The binder covered a patch of loops and a short stretch of strand on thiamine diphosphokinase from Bacillota, a surface where aromatic and aliphatic side chains lay among charged ones. All structures and binding effects described here were computed estimates, which only experiments could confirm.

Target sequence: MKTLIITGGMIEADFALSFIRELKPDYILGVDKGLQFCYEYDIRPDYIVGDFDSLPGEILERYRQEGEIPIRTYNPVKDATDTKIALDKALEEGSTEIWILGATGTRIDHVVCNLQILKEAWEKKVPVWIVDSRNKIGLPVEKTFSLKKEEQYGTYVSLFPMGETVEGLTLKGFKYPLDHYQLKDREGLGVSNEITADVADVSWEQGVLLMIQSKD

Starting binder, a 66-residue minibinder: ESPEVRRLKRQLRRLHAALLLVMAIDHRALRSGRDTGAEERARVAEWVRLNRQYKRVDAALERAEQ

Here is the predicted structure of the unmutated complex.
Amino acid sequence: MKTLIITGGMIEADFALSFIRELKPDYILGVDKGLQFCYEYDIRPDYIVGDFDSLPGEILERYRQEGEIPIRTYNPVKDATDTKIALDKALEEGSTEIWILGATGTRIDHVVCNLQILKEAWEKKVPVWIVDSRNKIGLPVEKTFSLKKEEQYGTYVSLFPMGETVEGLTLKGFKYPLDHYQLKDREGLGVSNEITADVADVSWEQGVLLMIQSKD
Amino acid sequence: ESPEVRRLKRQLRRLHAALLLVMAIDHRALRSGRDTGAEERARVAEWVRLNRQYKRVDAALERAEQ
């Protein structure tokens, strides 16, 4: 089951509409200001989360009058963040992959929080990707995988530990190959690499790998 | 910590810094568009040579710490 979360950060409409059309999600969660995008472009969510302080009341009222879409109102003082609540709901529904639009382009502290919550899905072996027009960000769940150059998200592949270290990082088919390299949380050799072979291989032995595919 | 381990750690840090410098030069050349294919191939070849040295020193350090 492919799940899409549309949250309240920056959404570039042309990119997002094209992305949604190609993704063909089975389940859509609308989160807080992300409902404005859903309303404006006639995207029907299957579940709604938010405190709704920043959403025009007519949008929320339209969804309430339809009566068919579950709405969860959360308390920002007592509850987890809206994106965390949406991620938990997506995992509970049995998602096999999760995609998040609108989790970037805002205050950087919010973006950092959005990255940190991905580890819960990683622990459950569910791939989760944050995407925007320039970035595809996630925690690969398989410790050995391949990337086809013709399917790359963008020119650059950057790798960071989600934690202190990633052990045994091996990159084959990249401009700057690595062989059982210990990737640390500072000055790592993983930033802005490029796929050069038709198929590139990534593997590591221990730790949680953060992968960012990006383009100018 | 033994003098050998300290020496190998210094050597590893120097090689790591050299690898970072090759990447920094490459990123600047790409952003400026002033790079030739021969210059790029030379930087990639330098990376490979330095990375081999890094791996050898890393293996020696692992043995010295056992």
């Amino acid at each position: 089951m492919k799940t899409l979360i549309i949250t309240g950060g920056m959404i570039e409409a042309d990119f997002a509409l094209s992305f949604i059309r190609e993704l063909k999600p089975d389940y859509i969660l609308g989160v807080d200001k992300g409902l404005q995008f859903c309303y404006e472009y006639d995207i029907r969510p299957d579940y709604i989360v938010g405190d709704f302080d920043s959403l025009p009341g007519e949008i929320l009222e339209r969804y309430r009058q339809e009566g068919e879409i579950p709405i969860r109102t959360y308390n920002p003082v007592k509850d987890a963040t809206d994106t965390k609540i949406a991620l938990d709901k997506a995992l509970e529904e049995g998602s096999t992959e999760i995609w998040i639009l609108g989790a970037t382009g805002t205050r950087i502290d919010h973006v950092v929080c959005n990255l940190q919550i991905l580890k819960e899905a990683w622990e459950k072996k569910v791939p989760v990707w944050i995407v925007d027009s320039r970035n595809k960000i996630g925690l690969p769940v398989e410790k050995t995988f391949s990337l086809k150059k013709e399917e790359q998200y963008g020119t650059y592949v950057s790798l960071f530990p989600m934690g202190e270290t990633v052990e045994g990082l091996t990159l084959k088919g990249f401009k700057y190959p690595l062989d059982h390299y210990q990737l640390k949380d500072r000055e790592g050799l993983g930033v802005s690499n490029e796929i050069t072979a038709d198929v590139a291989d990534v593997s590591w032995e221990q730790g949680v790998l953060l992968m960012i595919q990006s383009k100018d | 910590e033994s003098p050998e381990v300290r020496r190998l750690k210094r050597q590893l840090r120097r090689l790591h810094a050299a690898l970072l410098l090759v990447m920094a030069i490459d990123h600047r050349a790409l952003r400026s568009g002033r790079d030739t294919g021969a210059e790029e191939r030379a930087r990639v070849a330098e990376w490979v040579r330095l990375n081999r040295q890094y791996k050898r020193v890393d293996a020696a350090l692992e043995r010295a710490e056992q």

Below, residues numbered above 150 belong to the target, and all others to the binder. The binder's first helix ran from His16, beside the target's Tyr181 and Glu187, past Leu189 to Asp26 and His27, near Lys175 and Ser192. Its second helix followed the target from Lys175 to Tyr181. Each design was built from and compared with the best so far, called the reference.

The prediction for Y54R+K55R, both on the second helix, was much stronger binding. Arg54 kept the tyrosine's contact with Tyr181 and added a hydrogen bond to the Asp179 backbone. Lys55 had only grazed Asp179, whereas Arg55 lay against both Asp179 and His180, and Asn51 now reached Leu178. Arginine's long reach and positive charge plausibly suited this acidic spot, though neither swap was tested alone. This became the reference.

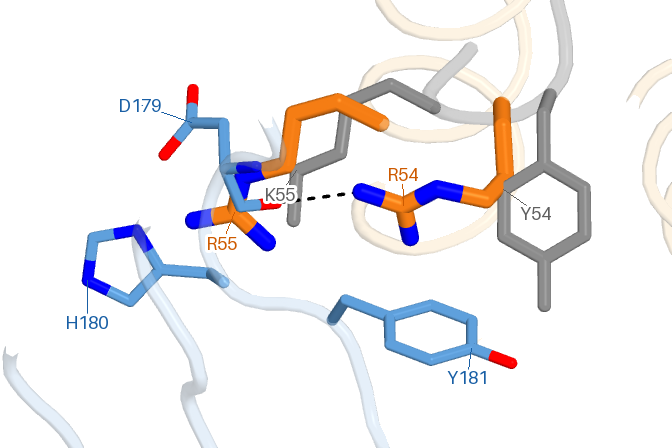
Y54R and K55R near Asp179, His180 and Tyr181, with old side chains in gray, new ones in orange and target residues in blue. Throughout, dashed lines are the polar contacts of just the one model drawn; the text goes by what most predictions agree on, which may be fewer bonds.

Swapped into the reference, V44W+R54Q greatly impaired predicted binding. Val44 had rested against Lys175, and Arg54 had engaged Asp179 and Tyr181. The design could not be placed reliably on the target, so crowding by tryptophan and glutamine's shorter reach remained only possible causes.

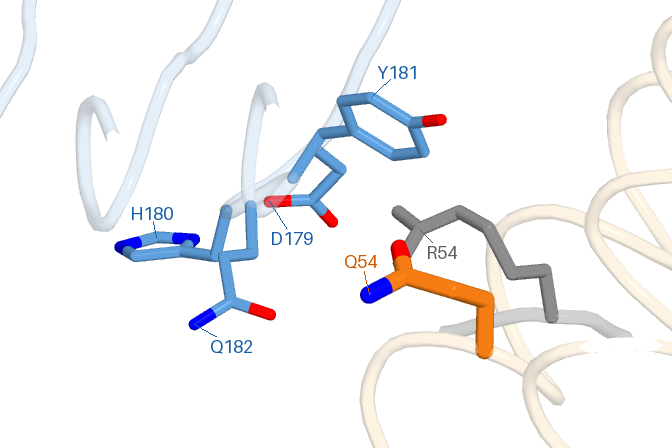
R54Q beside the target's Asp179, His180 and Tyr181.

Under H16R+E40W+V44W, modelled binding was far worse, with no trustworthy binding position. His16 had hydrogen-bonded to Tyr181 and the Glu187 backbone, while Glu40 had formed a salt bridge with Lys175. Putting bulky tryptophans at both 40 and 44 removed that charge pairing and may have crowded the lysine.

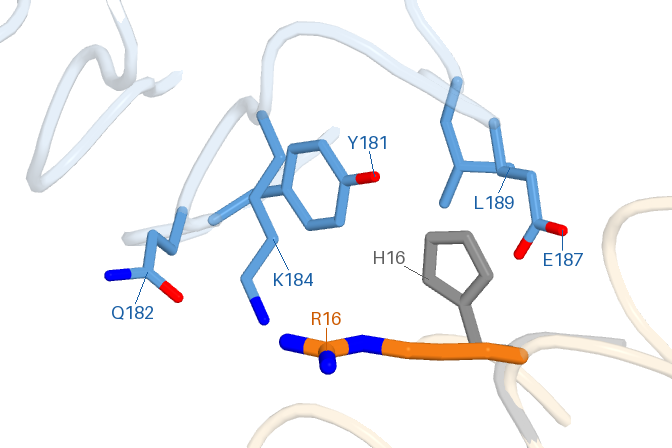
H16R laid onto the earlier design's pose, near Tyr181, Glu187 and Leu189.

H27S+N51W+R55V was probably a much worse binder, by the prediction. His27 had touched Ser192, Asn51 had hydrogen-bonded to the Pro177 backbone, and Arg55 had covered Asp179 and His180. With no dependable structure for the new complex, the loss could not be traced to one site.

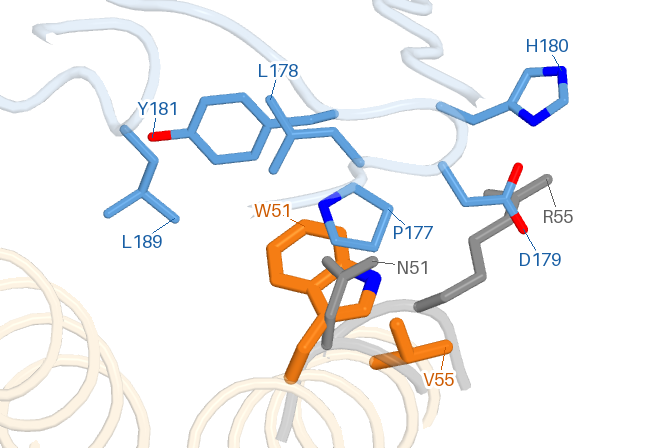
N51W and R55V along the target's Pro177 to Tyr181, with Leu189.

M23F+N51I+R54I amounted to a large downgrade in expected binding, and its placement was uncertain. Met23 had lain against Leu189, and phenylalanine offered a stiffer shape there. Neither isoleucine side chain could make the hydrogen bonds that Asn51 and Arg54 had offered to the target's backbone.

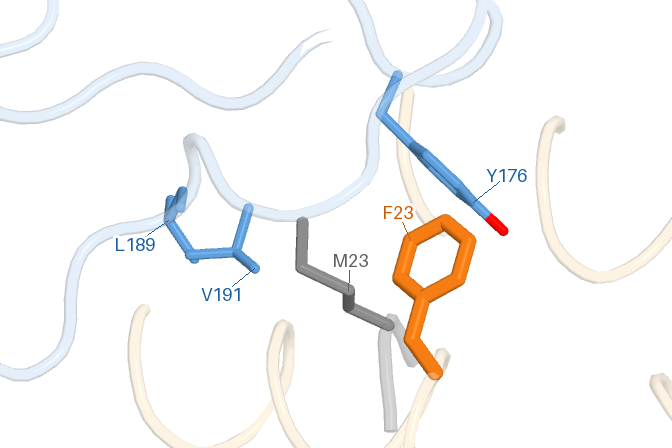
M23F laid onto the earlier design's pose, near Tyr176, Leu189 and Val191.

The estimate for L19Q+D26N+E40L was much weaker binding, without a credible bound arrangement. Asp26 and Glu40 had both formed salt bridges with Lys175, and these swaps removed both negative charges. Glutamine also put a polar group where Leu19 had met the hydrophobic Leu189. Either change could have been costly.

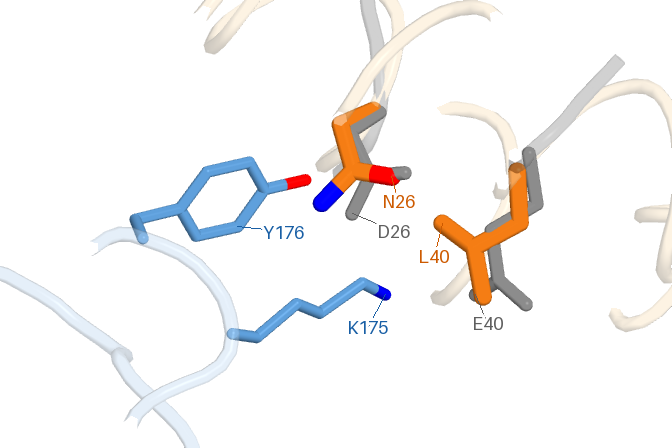
D26N and E40L laid onto the earlier design's pose, beside Lys175 and Tyr176.

Introduced into the reference, N51S boosted predicted binding. Serine kept the hydrogen bond to the Pro177 backbone and gave up asparagine's contact with Leu178, while Arg54 gained a hydrogen bond to the His180 backbone. The shorter side chain may have let this end of the helix settle more favorably. The swap was carried forward.

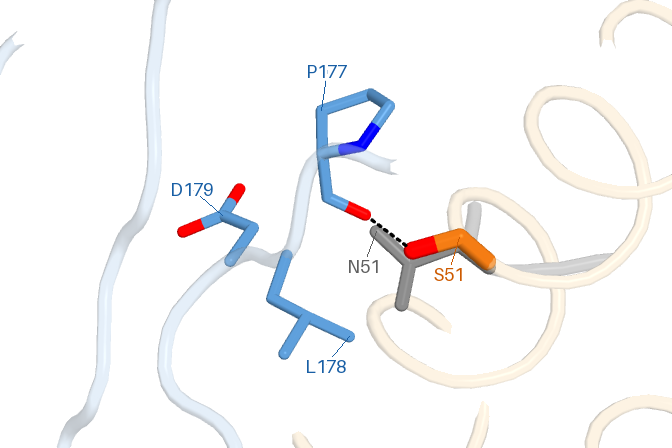
N51S beside the target's Pro177, Leu178 and Asp179.

With L19V+L20Y+E40D, computed binding was far worse, and no convincing complex emerged. Both leucines had pressed against Leu189, with Leu20 also touching Glu187, so a smaller valine and a larger tyrosine reshaped that hydrophobic contact. Aspartate kept Glu40's charge but had less reach toward Lys175.

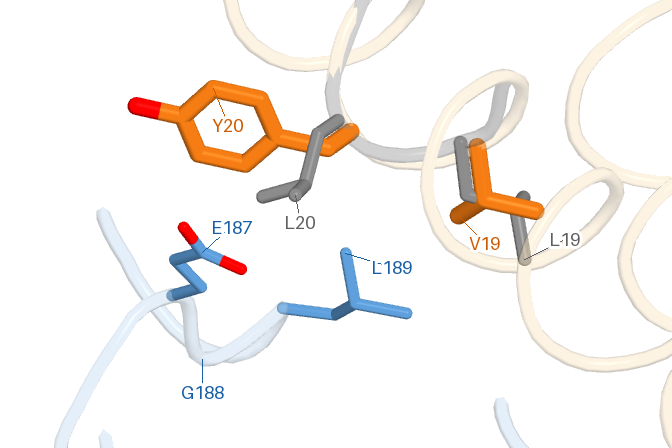
L19V and L20Y laid onto the earlier design's pose, near Glu187, Gly188 and Leu189.

D26R+H27L+R55S was predicted to be a much poorer binder and had no reliable placement. Asp26 had paired with Lys175 and hydrogen-bonded to Tyr176, so arginine there risked repelling the lysine. His27 had touched Val191 and Ser192, and serine could not replace the salt bridge that Arg55 made with Asp179 in the reference.

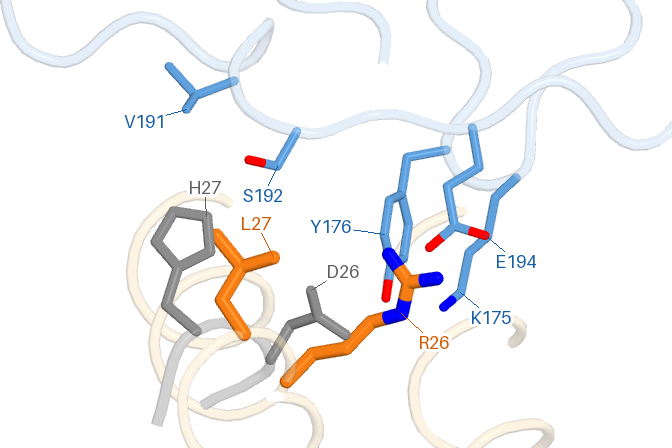
D26R and H27L laid onto the earlier design's pose, near Lys175, Tyr176, Val191 and Ser192.

L20I+L30A+S51L counted as a major downgrade to modelled binding. Ile20 kept Leu189 but lost Glu187, and Ala30 lost a faint contact with Tyr156. Leu51 traded serine's hydrogen bond for contact with Pro177 and Leu178. His16 and Leu19 also came away from Leu189, suggesting a loosened hold that new contacts elsewhere, including those with Tyr176, did not offset.

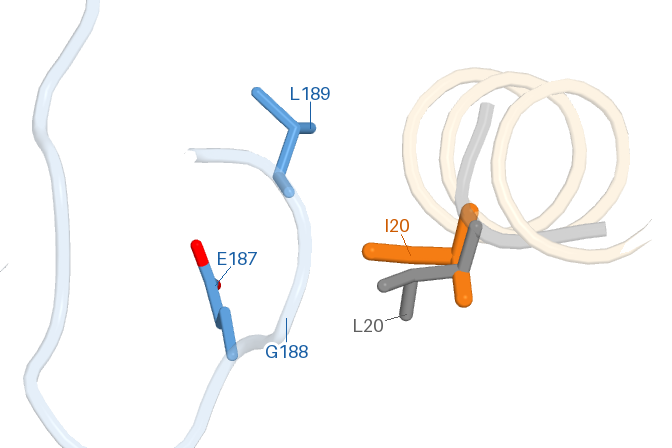
L20I beside the target's Glu187, Gly188 and Leu189.

The forecast for L20E+L30Y+V44F was greatly weakened binding, with the binder's position unresolved. Glutamate brought a negative charge to where Leu20 had touched Leu189 and the acidic Glu187, a plausible clash. Aromatic rings also replaced Val44, against Lys175, and Leu30, which had only brushed Tyr156.

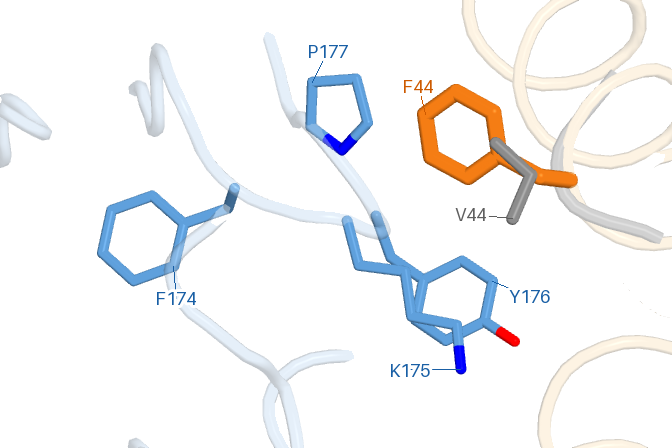
V44F laid onto the earlier design's pose, near Phe174, Lys175, Tyr176 and Pro177.

Made in the reference, W47L+R54N+R55Y severely impaired expected binding and left no dependable model of the complex. Trp47 had spanned Tyr176, Pro177, Leu178 and Leu189 and hydrogen-bonded to the Pro177 backbone. Leucine offered less surface and no such bond, and both arginines facing Asp179 were gone too.

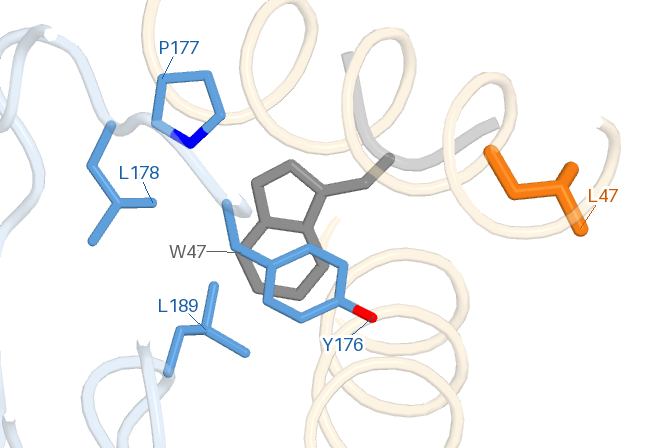
W47L beside the target's Tyr176, Pro177, Leu178 and Leu189.

Under V48I+S51Y+R54Y, predicted binding was essentially unaffected. Ile48 touched Pro177 more lightly than valine had. Tyr51 lost the Pro177 hydrogen bond but reached Leu178 and Leu189 and bonded to the Asp179 backbone. Tyr54 stayed against Tyr181 without arginine's backbone bonds, and His16 lost Glu187. Gains and losses apparently balanced, showing that position 51 could hold a large residue. The reference stayed as it was.

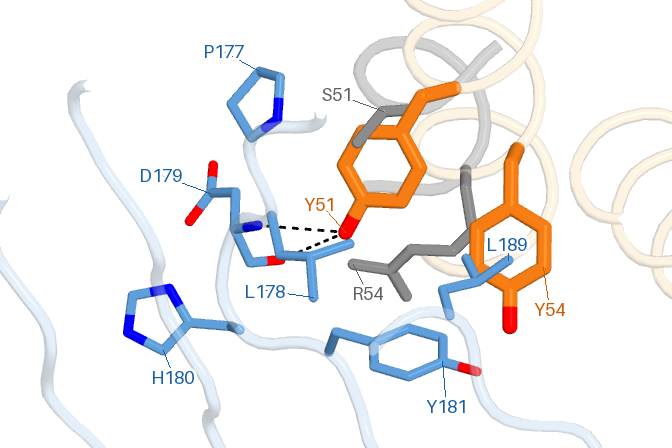
S51Y and R54Y along the target's Pro177 to Tyr181, with Leu189.

H16M+E40D+R54M came out as a probable much weaker binder, lacking a credible position on the target. The methionine side chains could not reproduce the hydrogen bonds of His16 and Arg54 around Tyr181, and the shorter acid at 40 may have strained the pairing with Lys175.

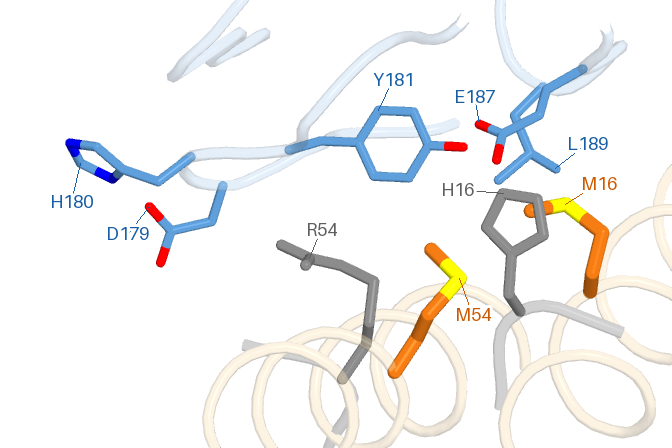
H16M and R54M near the target's Asp179, His180, Tyr181, Glu187 and Leu189.

H16W alone was a steep downgrade in computed binding. Tryptophan still touched Tyr181, but histidine's hydrogen bonds to Tyr181 and the Glu187 backbone disappeared, as did its contact with Leu189. Leu19 also lost Leu189, and Leu20 lost Glu187. The larger ring probably could not fit where histidine had, and disturbed its neighbors.

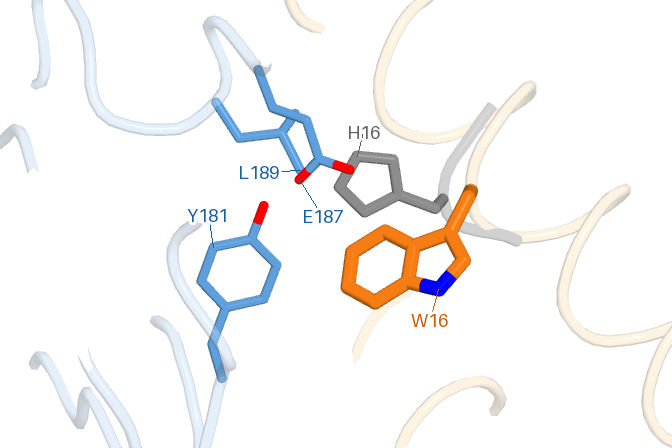
H16W beside the target's Tyr181, Glu187 and Leu189.

The expectation for W47Y+R54Y+R55G was much weaker binding. Tyr47 retained Tyr176, Pro177 and the backbone hydrogen bond, but not Leu178 or Leu189. Tyr54 kept only Tyr181. Gly55 lost arginine's contacts with Asp179 and His180, including the salt bridge, and glycine also tends to destabilize helices. Together the swaps stripped away the arginines' hold on Asp179.

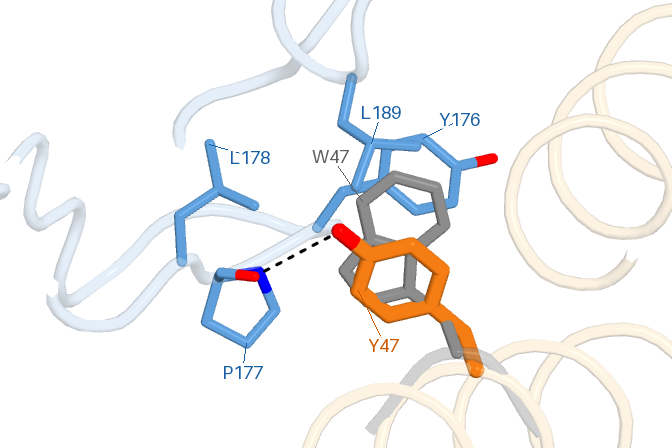
W47Y beside the target's Tyr176, Pro177, Leu178 and Leu189.

Applied to the reference, L30N+W47Y+Q53E improved predicted binding. Tyr47 covered Tyr176 and Pro177, a smaller footprint than tryptophan's. Asn30 left Tyr156 and skimmed Lys175, Tyr176 and Glu194, while position 53 had no steady contact before or after. Met23 and His27 gained Tyr176, and His27 bonded to the Ser192 backbone, perhaps reflecting a better-seated first helix. Tyr47 was evidently tolerable, which cast suspicion on the previous design's changes at 54 and 55. All three swaps were kept.

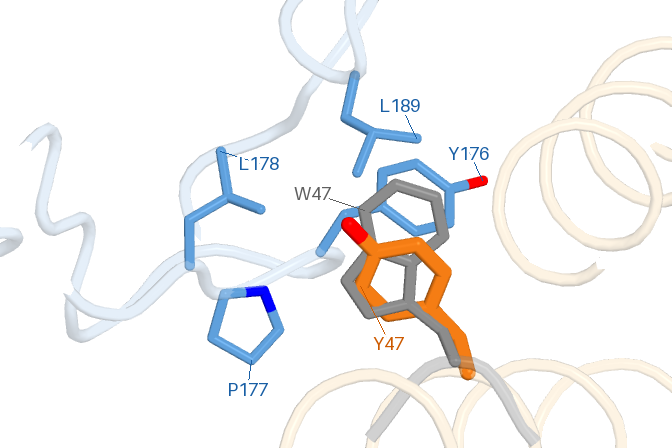
W47Y with the target's Tyr176, Pro177, Leu178 and Leu189.

With H27Q+N30V+R54Y, modelled binding was better. Gln27 kept the hydrogen bond to the Ser192 backbone without histidine's other contacts, and Val30 only grazed Lys175. Tyr54 rested against Tyr181 but gave up arginine's bond to Asp179. The hydrogen bond to the Pro177 backbone passed from Ser51 to Tyr47. These contacts did not clearly explain the gain, but the design became the reference. Since Tyr47 and Tyr54 now coexisted in an improved design, R55G looked the likeliest cause of the loss with W47Y+R54Y+R55G.

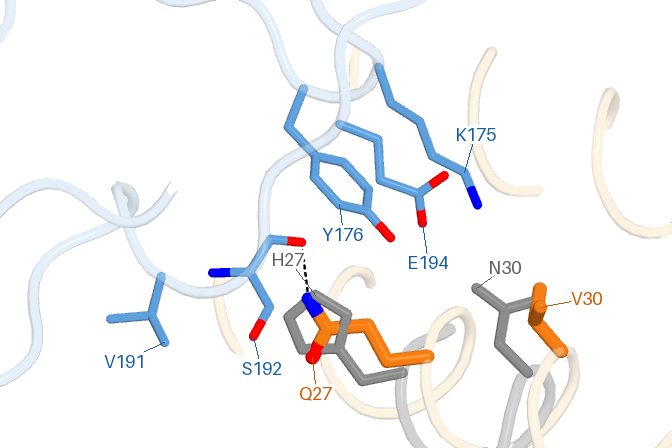
H27Q and N30V near the target's Lys175, Tyr176, Val191, Ser192 and Glu194.

That design was the best overall, with a confidently modelled interface and predicted binding far better than the start. It carried H27Q+L30V+W47Y+N51S+Q53E+K55R, position 54 having returned to its original tyrosine.

Final binder: ESPEVRRLKRQLRRLHAALLLVMAIDQRAVRSGRDTGAEERARVAEYVRLSREYRRVDAALERAEQ

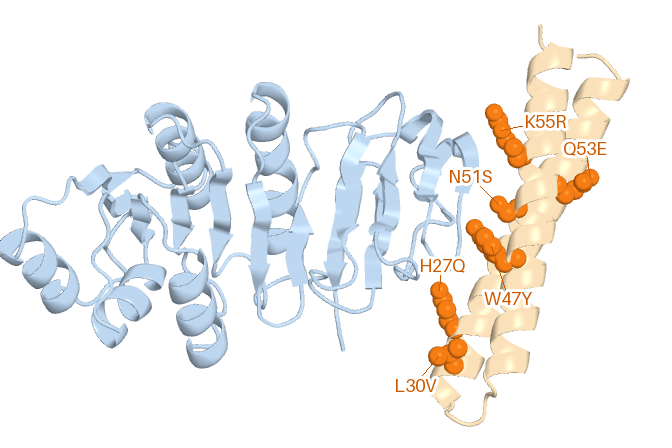
The final complex, with the target in pale blue, the binder in pale orange and side chains that differ from the start as orange spheres.

On the first helix, the predictions favored a compact, hydrogen-bonding histidine at 16 against Tyr181, and hydrophobic Leu19, Leu20 and Met23 around Leu189. Near Lys175 they favored acids at 26 and 40 and a small hydrophobic residue at 44, with histidine or glutamine at 27 bonding to the Ser192 backbone. On the second helix they favored an aromatic residue at 47 over Tyr176 and Pro177, valine at 48 beside Pro177, tyrosine or arginine at 54 against Tyr181, and arginine at 55 over Asp179 and His180. Serine was preferred to asparagine at 51, though tyrosine was tolerated in combination.

The clearest thing to avoid was tryptophan at 16. The predictions also disfavored designs that removed or shortened the acids around Lys175, put aromatic bulk at 44, altered the hydrophobic residues around Leu189 or replaced Arg55. Those changes always came with other swaps, so their individual costs remained inferences.